# Reading an Interface: A Nanobody on Cysteinyl-tRNA Synthetase

The target is a bacterial cysteinyl-tRNA synthetase, the enzyme that joins cysteine to its transfer RNA; the chain used here may be one domain of it. No laboratory measurements stand behind this account: structures and binding effects alike are computational predictions.

Target sequence: MPDITEGDLTFEFPAEWAVSKLDGWSFYRNQFTNVGGGTKSVDIVASEPQGRCLWLIEVKDFRQRTREKVLPLAEEFALKVRDSLAVLAAARFNANDDDEKSFADKALRAHGLRIVLHLEQTARPSKLFPRAVDAADVLQRLKQITKPIDPHPVICSRSDLGRVRWLVK

The binder is a nanobody, a single antibody domain whose three variable loops (CDR1, CDR2 and CDR3) usually do most of the binding. Residues are numbered sequentially along each chain, not by an antibody scheme.

Starting design: QVQLVESGGGLVQAGGSLRLSCAASGSIVNIEIMGWYRQAPGKQRELVAAILSGGSTNYADSVKGRFTISRDNAKNTVYLQMNSLKPGDTAVYYCNLKVYESVRQKDYWGQGTQVTVSS

Folding the sequences together gives this model.
């Protein structure tokens, strides 16, 4: 079972999936991150076997910290998704690491594309310590702005897997 | 039309055990994830345990070491063995089956079964 750890979370994928931390690629960190005045990427990319689907996964954990960014979360995630597609396309041609290049090649051959925001928030919100975001509002906004990429984006958590195909510990 | 039949809930004293089962009827194939959620009054529904078709499992921290999830792929049935039950485990338990049909995932939910743990 391939797995990826992001922060305190471990993502466990079905057998024969290819998974990688995109934001840890040498191509991204050393070559691509400054393109266009700065780029960002999602945390995890996962490819189903036989090119059935590519998954772009962003992890946001607000259980012990508030969100301090001015840009709304849906817009931030959409920009990371867009930039991640650019990273994958560029890596297919120009990555020096053969594993990153091969992963990008397989990813670009996928039949489908899905985007996922894995969102952890406090289980006990209060007036003094509210939830950082309203997940329903974020999802509604995502459906509007990412429609050409994925008309059915997913927001999920450890306590609610949503429509994903992996487990999170 | 797929229907889920849940069984095994009820009233039990703290420290006791229960075994939940959930069987899918109808024409259903390729169940990738089987799981149990629970919801106590005034609380959000939460994942208790899940199992992939390949056998990998995940548990909520609050039940780890006490609950065991298992599946019988031939019978399209998922089980939850609940040991060392605590009053905090009192909830309605729902089974959930995640099925992939081509590029779409479908969720099937049981009607829920009450588990009540008395002190």
């Amino acid at each position: 079972m391939p797995d990826i750890t992001e922060g305190d979370l471990t993502f466990e994928f079905p057998a024969e999936w290819a998974v990688s931390k995109l934001d840890g690629w040498s191509f991204y960190r050393n070559q691509f991150t400054n393109v266009g005045g700065g780029t960002k990427s999602v945390d995890i990319v996962a490819s189903e076997p036989q090119g059935r689907c590519l998954w772009l996964i962003e992890v946001k954990d607000f259980r012990q910290r508030t969100r301090e960014k001015v840009l709304p979360l849906a817009e931030e995630f959409a920009l990371k998704v867009r930039d991640s597609l650019a990273v994958l396309a560029a890596a297919r041609f120009n990555a020096n690491d053969d594993d990153e290049k091969s992963f990008a090649d397989k990813a670009l051959r996928a039949h489908g594309l899905r985007i996922v925001l894995h969102l952890e928030q406090t289980a006990r919100p209060s007036k003094l310590f509210p939830r950082a975001v309203d997940a329903a509002d974020v999802l509604q906004r995502l459906k509007q702005i990412t429609k050409p990429i994925d008309p059915h984006p997913v927001i999920c958590s450890r306590s609610d897997l949503g429509r994903v195909r992996w487990l999170v510990k | 039309q797929v229907q889920l039949v849940e069984s095994g809930g009820g009233l039990v004293q703290a420290g006791g055990s229960l075994r939940l089962s959930c069987a899918a009827s109808g024409s259903i194939v390729n169940i990738e994830i089987m799981g149990w959620y629970r919801q106590a009054p005034g609380k959000q529904r939460e994942l208790v345990a899940a199992i992939l078709s390949g056998g990998s499992t995940n548990y909520a921290d609050s039940v780890k070491g006490r609950f065991t999830i298992s599946r019988d792929n031939a019978k399209n049935t998922v089980y939850l063995q609940m040991n060392s039950l605590k009053p905090g485990d009192t909830a309605v338990y729902y089974c959930n089956l995640k099925v992939y049909e081509s590029v779409r995932q479908k969720d099937y939910w049981g009607q829920g079964t009450q588990v009540t743990v008395s002190s």

In the modelled complex, the nanobody covers the target's loop 158–166 and the strand that follows, 167–169. In CDR1, Glu32 forms a salt bridge with target Arg165, and Ile33 packs on Arg165 and Leu167. In CDR2, Leu52 and Asn58 rest on Leu167, Asn58 also hydrogen-bonds to the backbone of Val168, Ser56 hydrogen-bonds to Glu12, and the backbone of Thr57 bonds to Lys169. In CDR3, Lys98 bonds to the backbone of Gly162, Tyr100 packs on Arg165, Gln105 lies against Arg163, and Asp107 forms a salt bridge with Arg163. The framework adds Tyr37, Leu47 and Asp61, which meet Leu161, Ser159 and Arg158.

Each trial below changes the best design so far, called the parent.

## Trial 1: Asn58Lys and Tyr100Phe

Together, these changes are predicted to weaken binding, so the starting design remains the parent. In the parent, Asn58 packs on target Leu167 and Lys169 and its side chain bonds to the backbone of Val168, while Tyr100 packs on Arg165. The pair yields no pose reliable enough to show new contacts. A second positive charge beside Lys169 may be unwelcome, but the trial cannot divide the loss between the two changes.

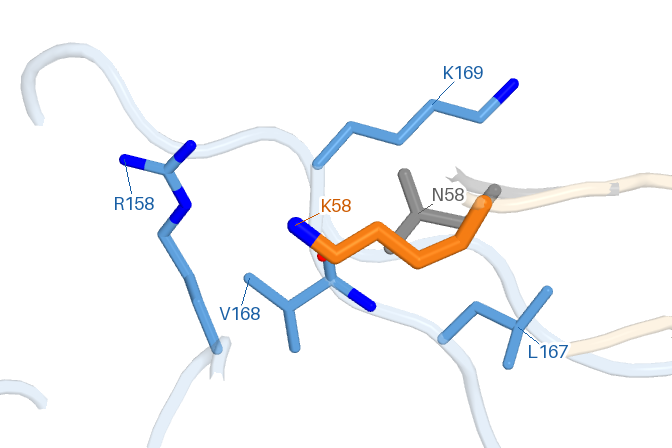
Close-up of Asn58Lys, with the old side chain in gray, the new one in orange and target residues Arg158, Leu167, Val168 and Lys169 in blue. These views use one predicted model apiece and draw its polar contacts as dashes; the discussion ignores those that don't recur across predictions.

## Trial 2: Tyr100Arg

Predicted binding is greatly improved, and this design becomes the parent. Tyr100, in CDR3, packs on target Arg165; Arg100 instead forms a salt bridge with Glu48, although it also lies close to the like-charged Arg52. Nearby, Lys98 now packs on Arg165, while Ile33 loses Leu167 and Gln105 loses its bond to the backbone of Val164. The likely gain is the pairing of opposite charges with Glu48, which seems to outweigh the crowding of positive ones.

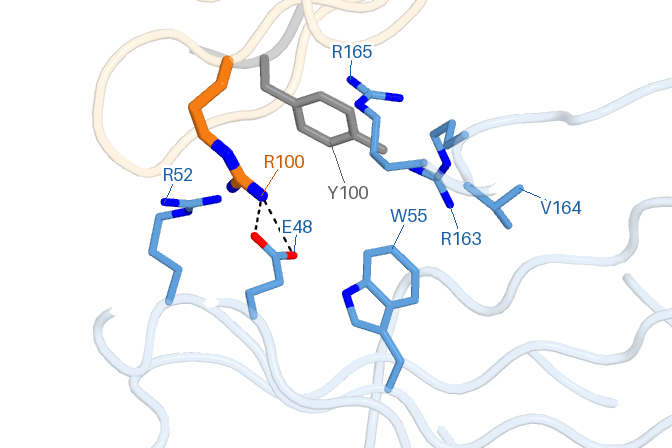
Close-up of Tyr100Arg, with target residues Glu48, Arg52, Trp55, Arg163, Val164 and Arg165.

## Trial 3: Ile33Trp

This change is predicted to weaken binding severely, and the parent is kept. Ile33, in CDR1, packs on target Arg165. With tryptophan there, the model settles on no trustworthy pose, so no replacement contacts can be described. Tryptophan is much bulkier than isoleucine, and the space at this position may be too small for it.

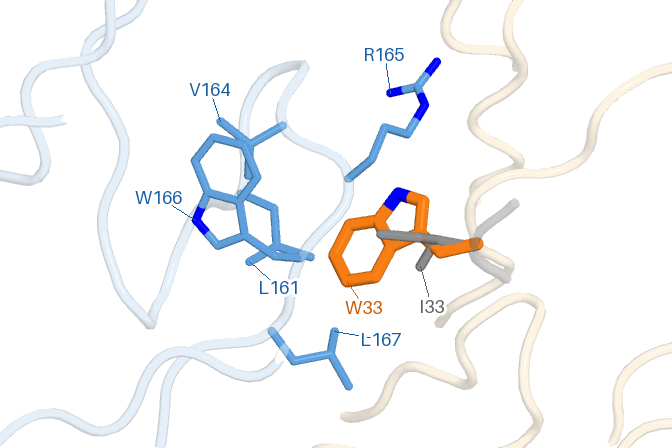
Close-up of Ile33Trp, laid onto the earlier design's pose, with target residues Leu161, Val164, Arg165, Trp166 and Leu167.

## Trial 4: Leu52Ile

Predicted binding is reduced, and the parent stands. Leu52, in CDR2, packs on target Leu167. Isoleucine keeps that contact and adds Met1 and Pro14, while Arg100 now also packs on Arg52. On contacts alone this looks like a gain, so they do not explain the result. The two side chains are equally greasy and differ only in shape.

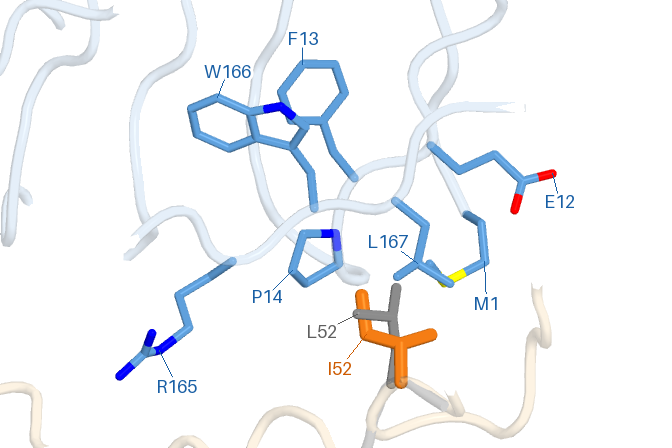
Close-up of Leu52Ile, with target residues Met1, Glu12, Phe13, Pro14, Arg165, Trp166 and Leu167.

## Trial 5: Leu52Asp

Here the predicted loss of binding is large, and the design is not carried forward. The same leucine, packed on target Leu167, gives way to a shorter side chain with a negative charge. No dependable pose results. A charged group facing a greasy leucine probably gives up the packing and gets nothing in return.

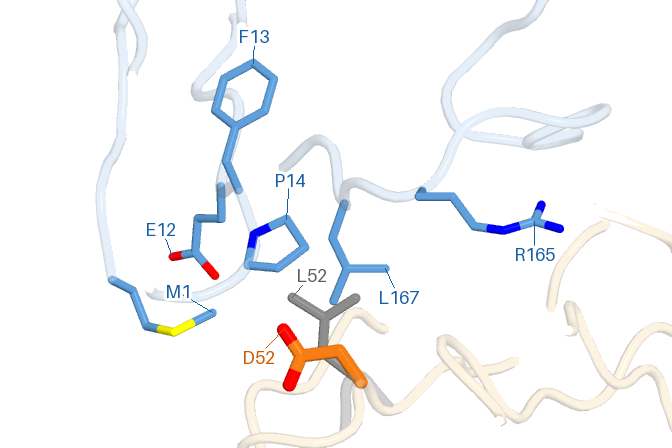
Close-up of Leu52Asp, laid onto the earlier design's pose, with target residues Met1, Glu12, Phe13, Pro14, Arg165 and Leu167.

## Trial 6: Ser56Gly and Gln105Leu

The two changes together are predicted to weaken binding greatly; the parent is unchanged. Ser56, in CDR2, hydrogen-bonds to target Glu12, and Gln105, in CDR3, packs on Trp55 and Arg165. The new pose is too uncertain to read. Glycine has no side chain with which to replace serine's bond, which may contribute, but nothing here separates its effect from that of Leu105.

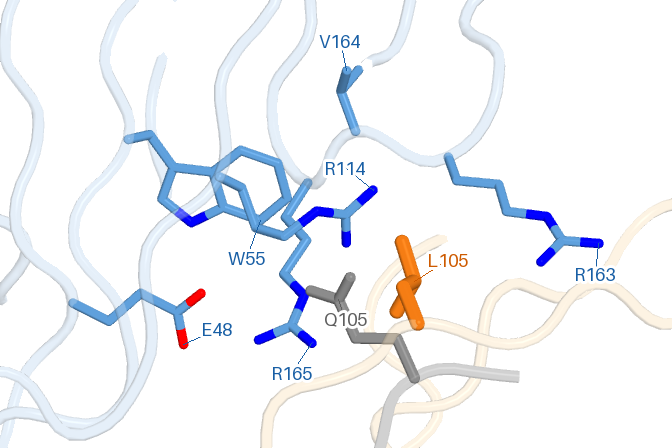
Close-up of Gln105Leu, with target residues Glu48, Trp55, Arg114, Arg163, Val164 and Arg165.

## Trial 7: Asp107Asn

Predicted binding is much reduced, so the parent stays in place. Asp107, near the end of CDR3, forms a salt bridge with target Arg165. Asparagine, nearly the same size but uncharged, makes only slight contact with Gly162, Arg163 and Arg165. Glu32 also stops packing on Arg165, and Gln105 leaves Trp55. The missing negative charge, in a region rich in arginine, is the likely cause.

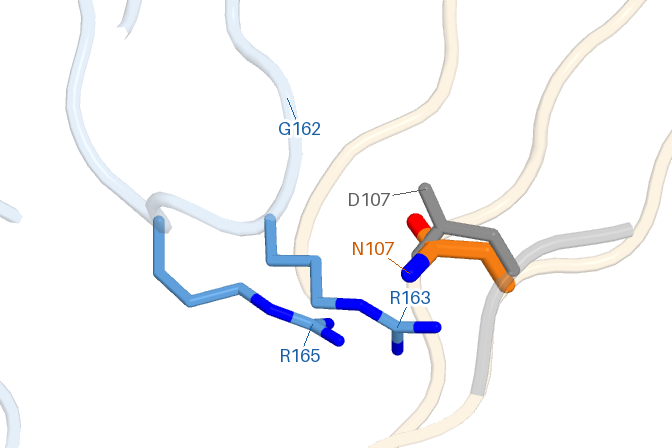
Close-up of Asp107Asn, with target residues Gly162, Arg163 and Arg165.

## Trial 8: Gln105Leu and Lys106Tyr

This pair is predicted to strengthen binding, and it gives a new parent. Gln105 packs on target Trp55 and Arg165; Leu105 keeps both and adds Arg114. Position 106 touches Arg165 only lightly, before and after. The salt bridge between Asp107 and Arg165 is absent from this pose, yet the prediction still improves. Leucine's greasy side chain probably suits the face of Trp55, though Tyr106 may have a share in the gain.

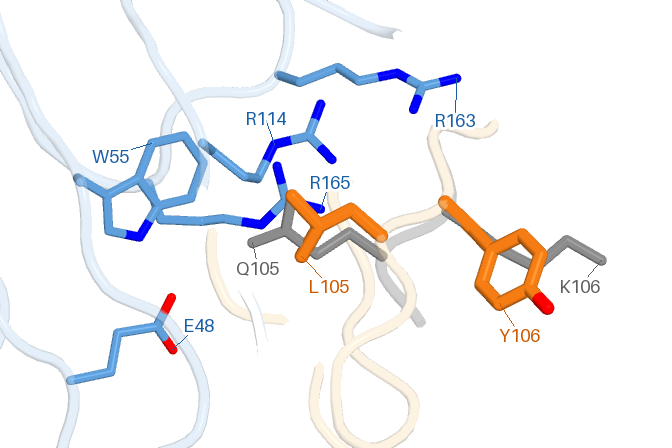
Close-up of Gln105Leu and Lys106Tyr, with target residues Glu48, Trp55, Arg114, Arg163 and Arg165.

## Trial 9: Leu52Tyr

A large drop in predicted binding follows this change, and the parent is retained. In the current parent, Leu52 packs on target Met1 as well as Leu167. Tyrosine produces no pose that can be trusted. It is aromatic, but also larger than leucine and tipped with a polar hydroxyl, and its size may be what the site cannot accept.

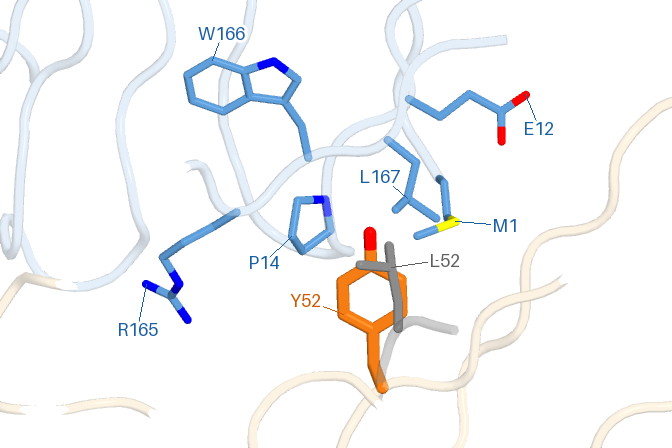
Close-up of Leu52Tyr, with target residues Met1, Glu12, Pro14, Arg165, Trp166 and Leu167.

## Trial 10: Arg100Val

This change is predicted to weaken binding, so Arg100 stays in the parent. Arg100 holds its salt bridge with target Glu48 while packing on Arg52. Valine packs on Arg52 and Arg165 but has no charge to offer Glu48, which is the probable reason for the loss. Glu32 also gives up its salt bridge with Arg165 and packs on Pro14 instead. Ile33 regains Leu167, and the backbone of Val103 bonds to Arg165, without rescuing the prediction.

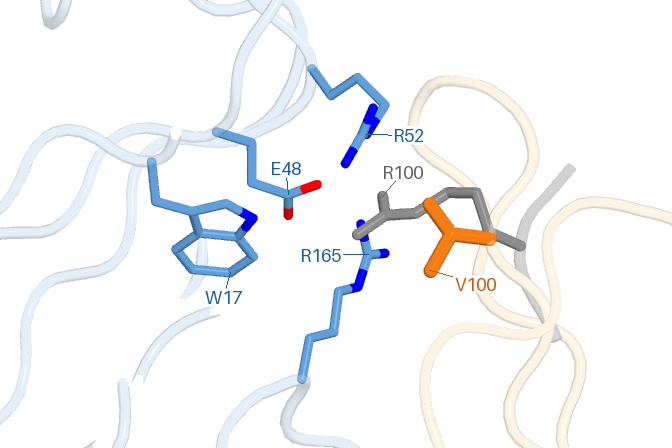
Close-up of Arg100Val, with target residues Trp17, Glu48, Arg52 and Arg165.

## Trial 11: Leu52Lys

Predicted binding falls sharply, and the parent remains. Leu52's packing on target Met1 and Leu167 is replaced by a long, positively charged side chain, and the model finds no convincing pose. Lysine's charge is probably poorly matched to these two greasy neighbors.

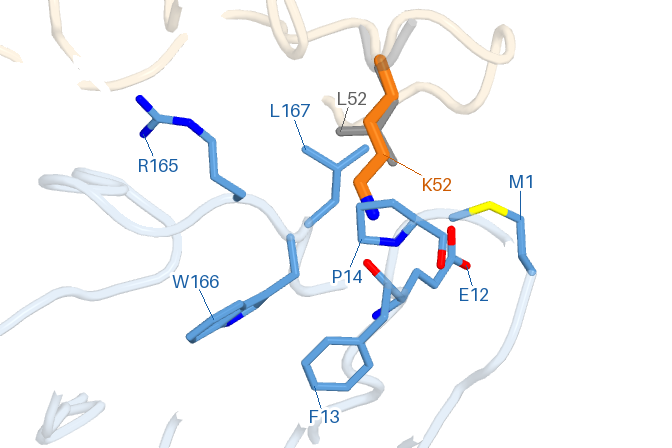
Close-up of Leu52Lys, laid onto the earlier design's pose, with target residues Met1, Glu12, Phe13, Pro14, Arg165, Trp166 and Leu167.

## Trial 12: Leu105Val

The change is predicted to weaken binding by a wide margin, and the parent is not replaced. Leu105 packs on target Trp55, Arg114 and Arg165. Valine, equally greasy but shorter, keeps Arg165, picks up Arg163 and loses both Trp55 and Arg114. Asp107 gains a salt bridge with Arg163, but the backbone bond from Val99 to Arg165 disappears. The shorter side chain probably falls short of Trp55.

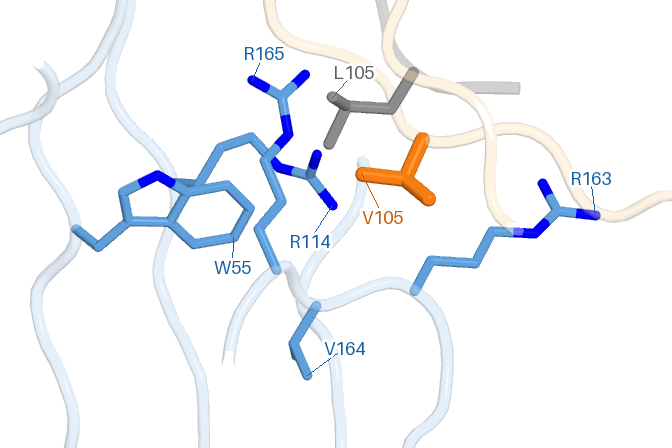
Close-up of Leu105Val, with target residues Trp55, Arg114, Arg163, Val164 and Arg165.

## Trial 13: Arg100Lys and Leu105Val

With both changes, predicted binding is again much reduced, and the parent holds. Lys100 keeps the positive charge of Arg100 but not its salt bridge with target Glu48; it lies near Arg52 and Arg165 instead. Val105 packs on Arg165 alone, without Trp55 or Arg114. Leu105Val is already costly by itself in trial 12, so how much Lys100 adds to the loss is unclear.

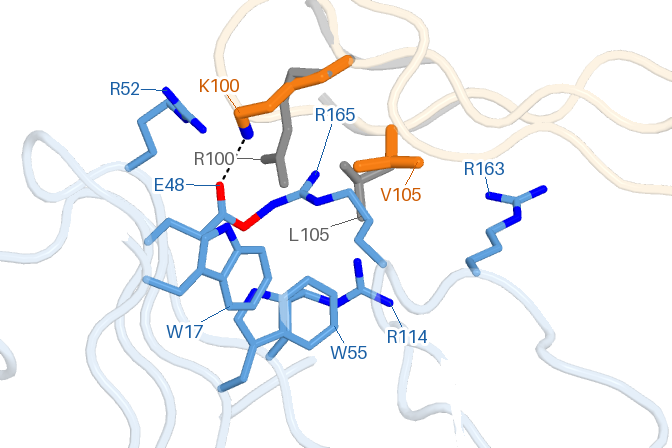
Close-up of Arg100Lys and Leu105Val, with target residues Trp17, Glu48, Arg52, Trp55, Arg114, Arg163 and Arg165.

## Trial 14: Leu52Asn

Asparagine here is predicted to weaken binding greatly, so Leu52 is kept. It still packs on target Leu167 but loses Met1. Elsewhere, Ile33 gains Leu167 and Leu105 gains Arg163, while Lys98 lets go of Leu161 and Arg165. A polar amide is probably a poor partner for the greasy surface that leucine covers.

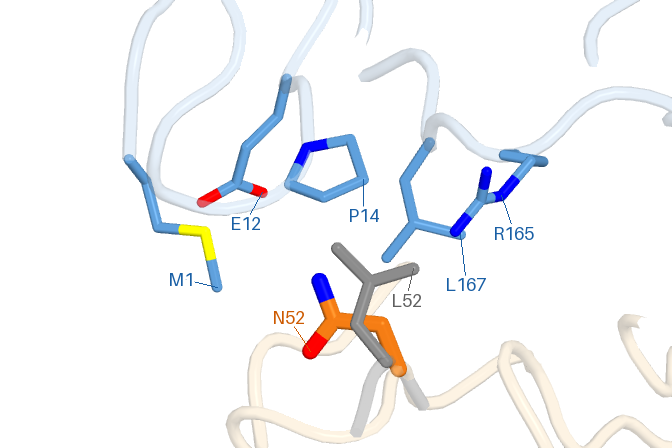
Close-up of Leu52Asn, with target residues Met1, Glu12, Pro14, Arg165 and Leu167.

## Trial 15: Lys98Thr

Predicted binding is strongly reduced, and the parent is unchanged. Lys98, at the start of CDR3, packs on target Leu161 and Arg165, and its side chain hydrogen-bonds to the backbone of Gly162. With threonine, no reliable pose emerges. Threonine is much shorter, and probably cannot reach what lysine reaches.

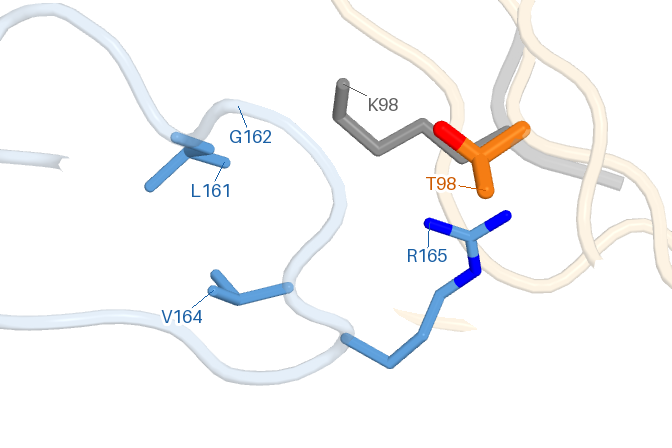
Close-up of Lys98Thr, laid onto the earlier design's pose, with target residues Leu161, Gly162, Val164 and Arg165.

## Trial 16: Thr57Leu and Arg100Thr

The pair is predicted to weaken binding severely, and neither change is carried forward. At position 57, the backbone bond to target Lys169 survives. At position 100, threonine packs on Arg52 and Arg165 and hydrogen-bonds to Arg165, but the salt bridge with Glu48 is gone. That lost charge pairing is a plausible cause, though Leu57 cannot be cleared.

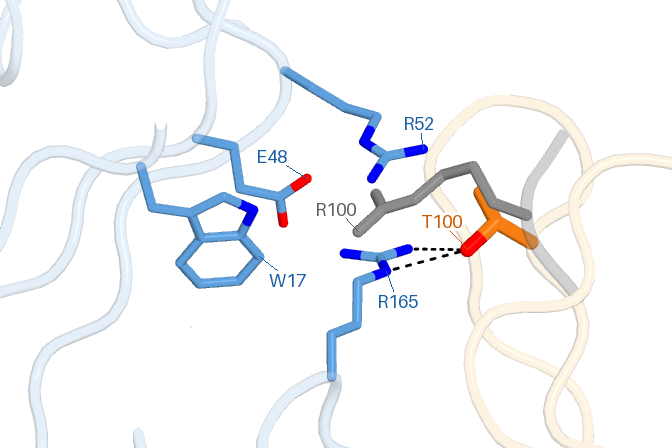
Close-up of Arg100Thr, with target residues Trp17, Glu48, Arg52 and Arg165.

## Trial 17: Ile33Met

Predicted binding is improved, and this design becomes the parent. Ile33 packs on target Arg165 alone; Met33 packs on Leu161, Arg165 and Trp166. Asp107 regains its salt bridge with Arg165 and Val103 packs on Cys53, while Lys98 loses Leu161. Methionine's long, flexible side chain probably reaches neighbors that isoleucine cannot.

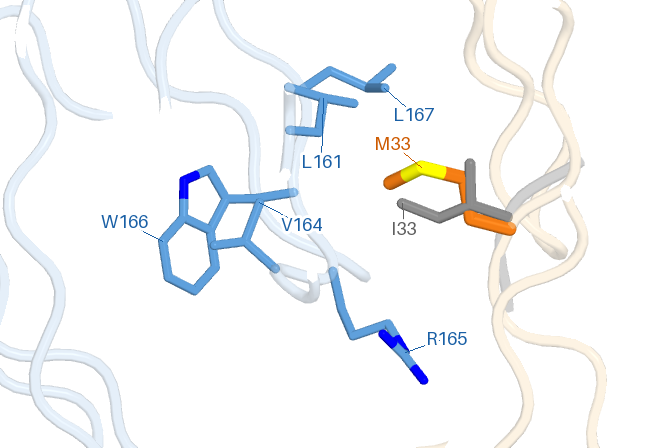
Close-up of Ile33Met, with target residues Leu161, Val164, Arg165, Trp166 and Leu167.

## The best design

The best design carries Ile33Met, Tyr100Arg, Gln105Leu and Lys106Tyr, and is predicted to bind far more strongly than the starting one.

Final design: QVQLVESGGGLVQAGGSLRLSCAASGSIVNIEMMGWYRQAPGKQRELVAAILSGGSTNYADSVKGRFTISRDNAKNTVYLQMNSLKPGDTAVYYCNLKVRESVRLYDYWGQGTQVTVSS

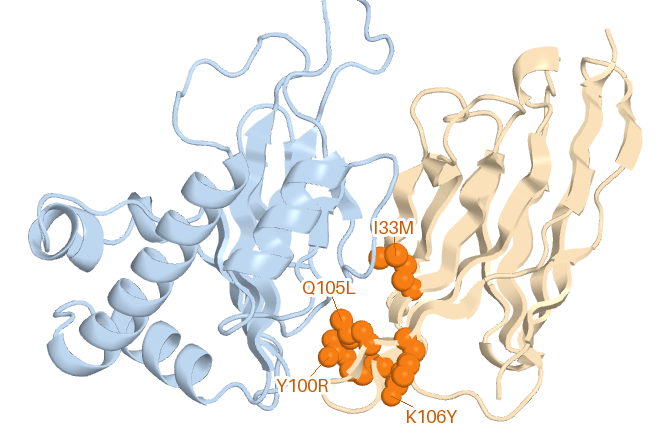
The whole final complex, with the target in pale blue, the binder in pale orange and the side chains that differ from the start as orange spheres.

## What this target wants from a binder

The predictions favor a binder that matches two kinds of surface: a greasy patch around target Met1 and Leu167, and a charged region where Glu48 sits among several arginines.

Position 52 serves the greasy patch and should stay leucine. Isoleucine is predicted to cost some binding, and aspartate, asparagine, lysine and tyrosine far more. Position 33 favors a slender, flexible, greasy side chain: methionine is predicted to do better than isoleucine, and tryptophan much worse.

Position 100 favors arginine, which pairs with Glu48. Valine loses that pairing and is predicted to bind less well; lysine and threonine lose it too, but each was tried alongside another change. Position 105 favors leucine, long enough to cover Trp55 and Arg114, where valine is not. Its advantage over glutamine is less certain, because it succeeded together with Tyr106 and failed together with Gly56.

Lys98 and Asp107 are best left alone: shortening the first or neutralizing the second is predicted to be very costly. Asn58, Ser56 and Thr57 make useful-looking contacts, but were changed only in company, so their own worth remains open. Tyr37, Leu47 and Asp61 were never varied.

The things to avoid are polar or oversized side chains at position 52, bulk at position 33, and the loss of charge at positions 100 and 107. A count of contacts is not a sufficient guide either: isoleucine at position 52 touches more of the target than leucine does, and is still predicted to bind less well.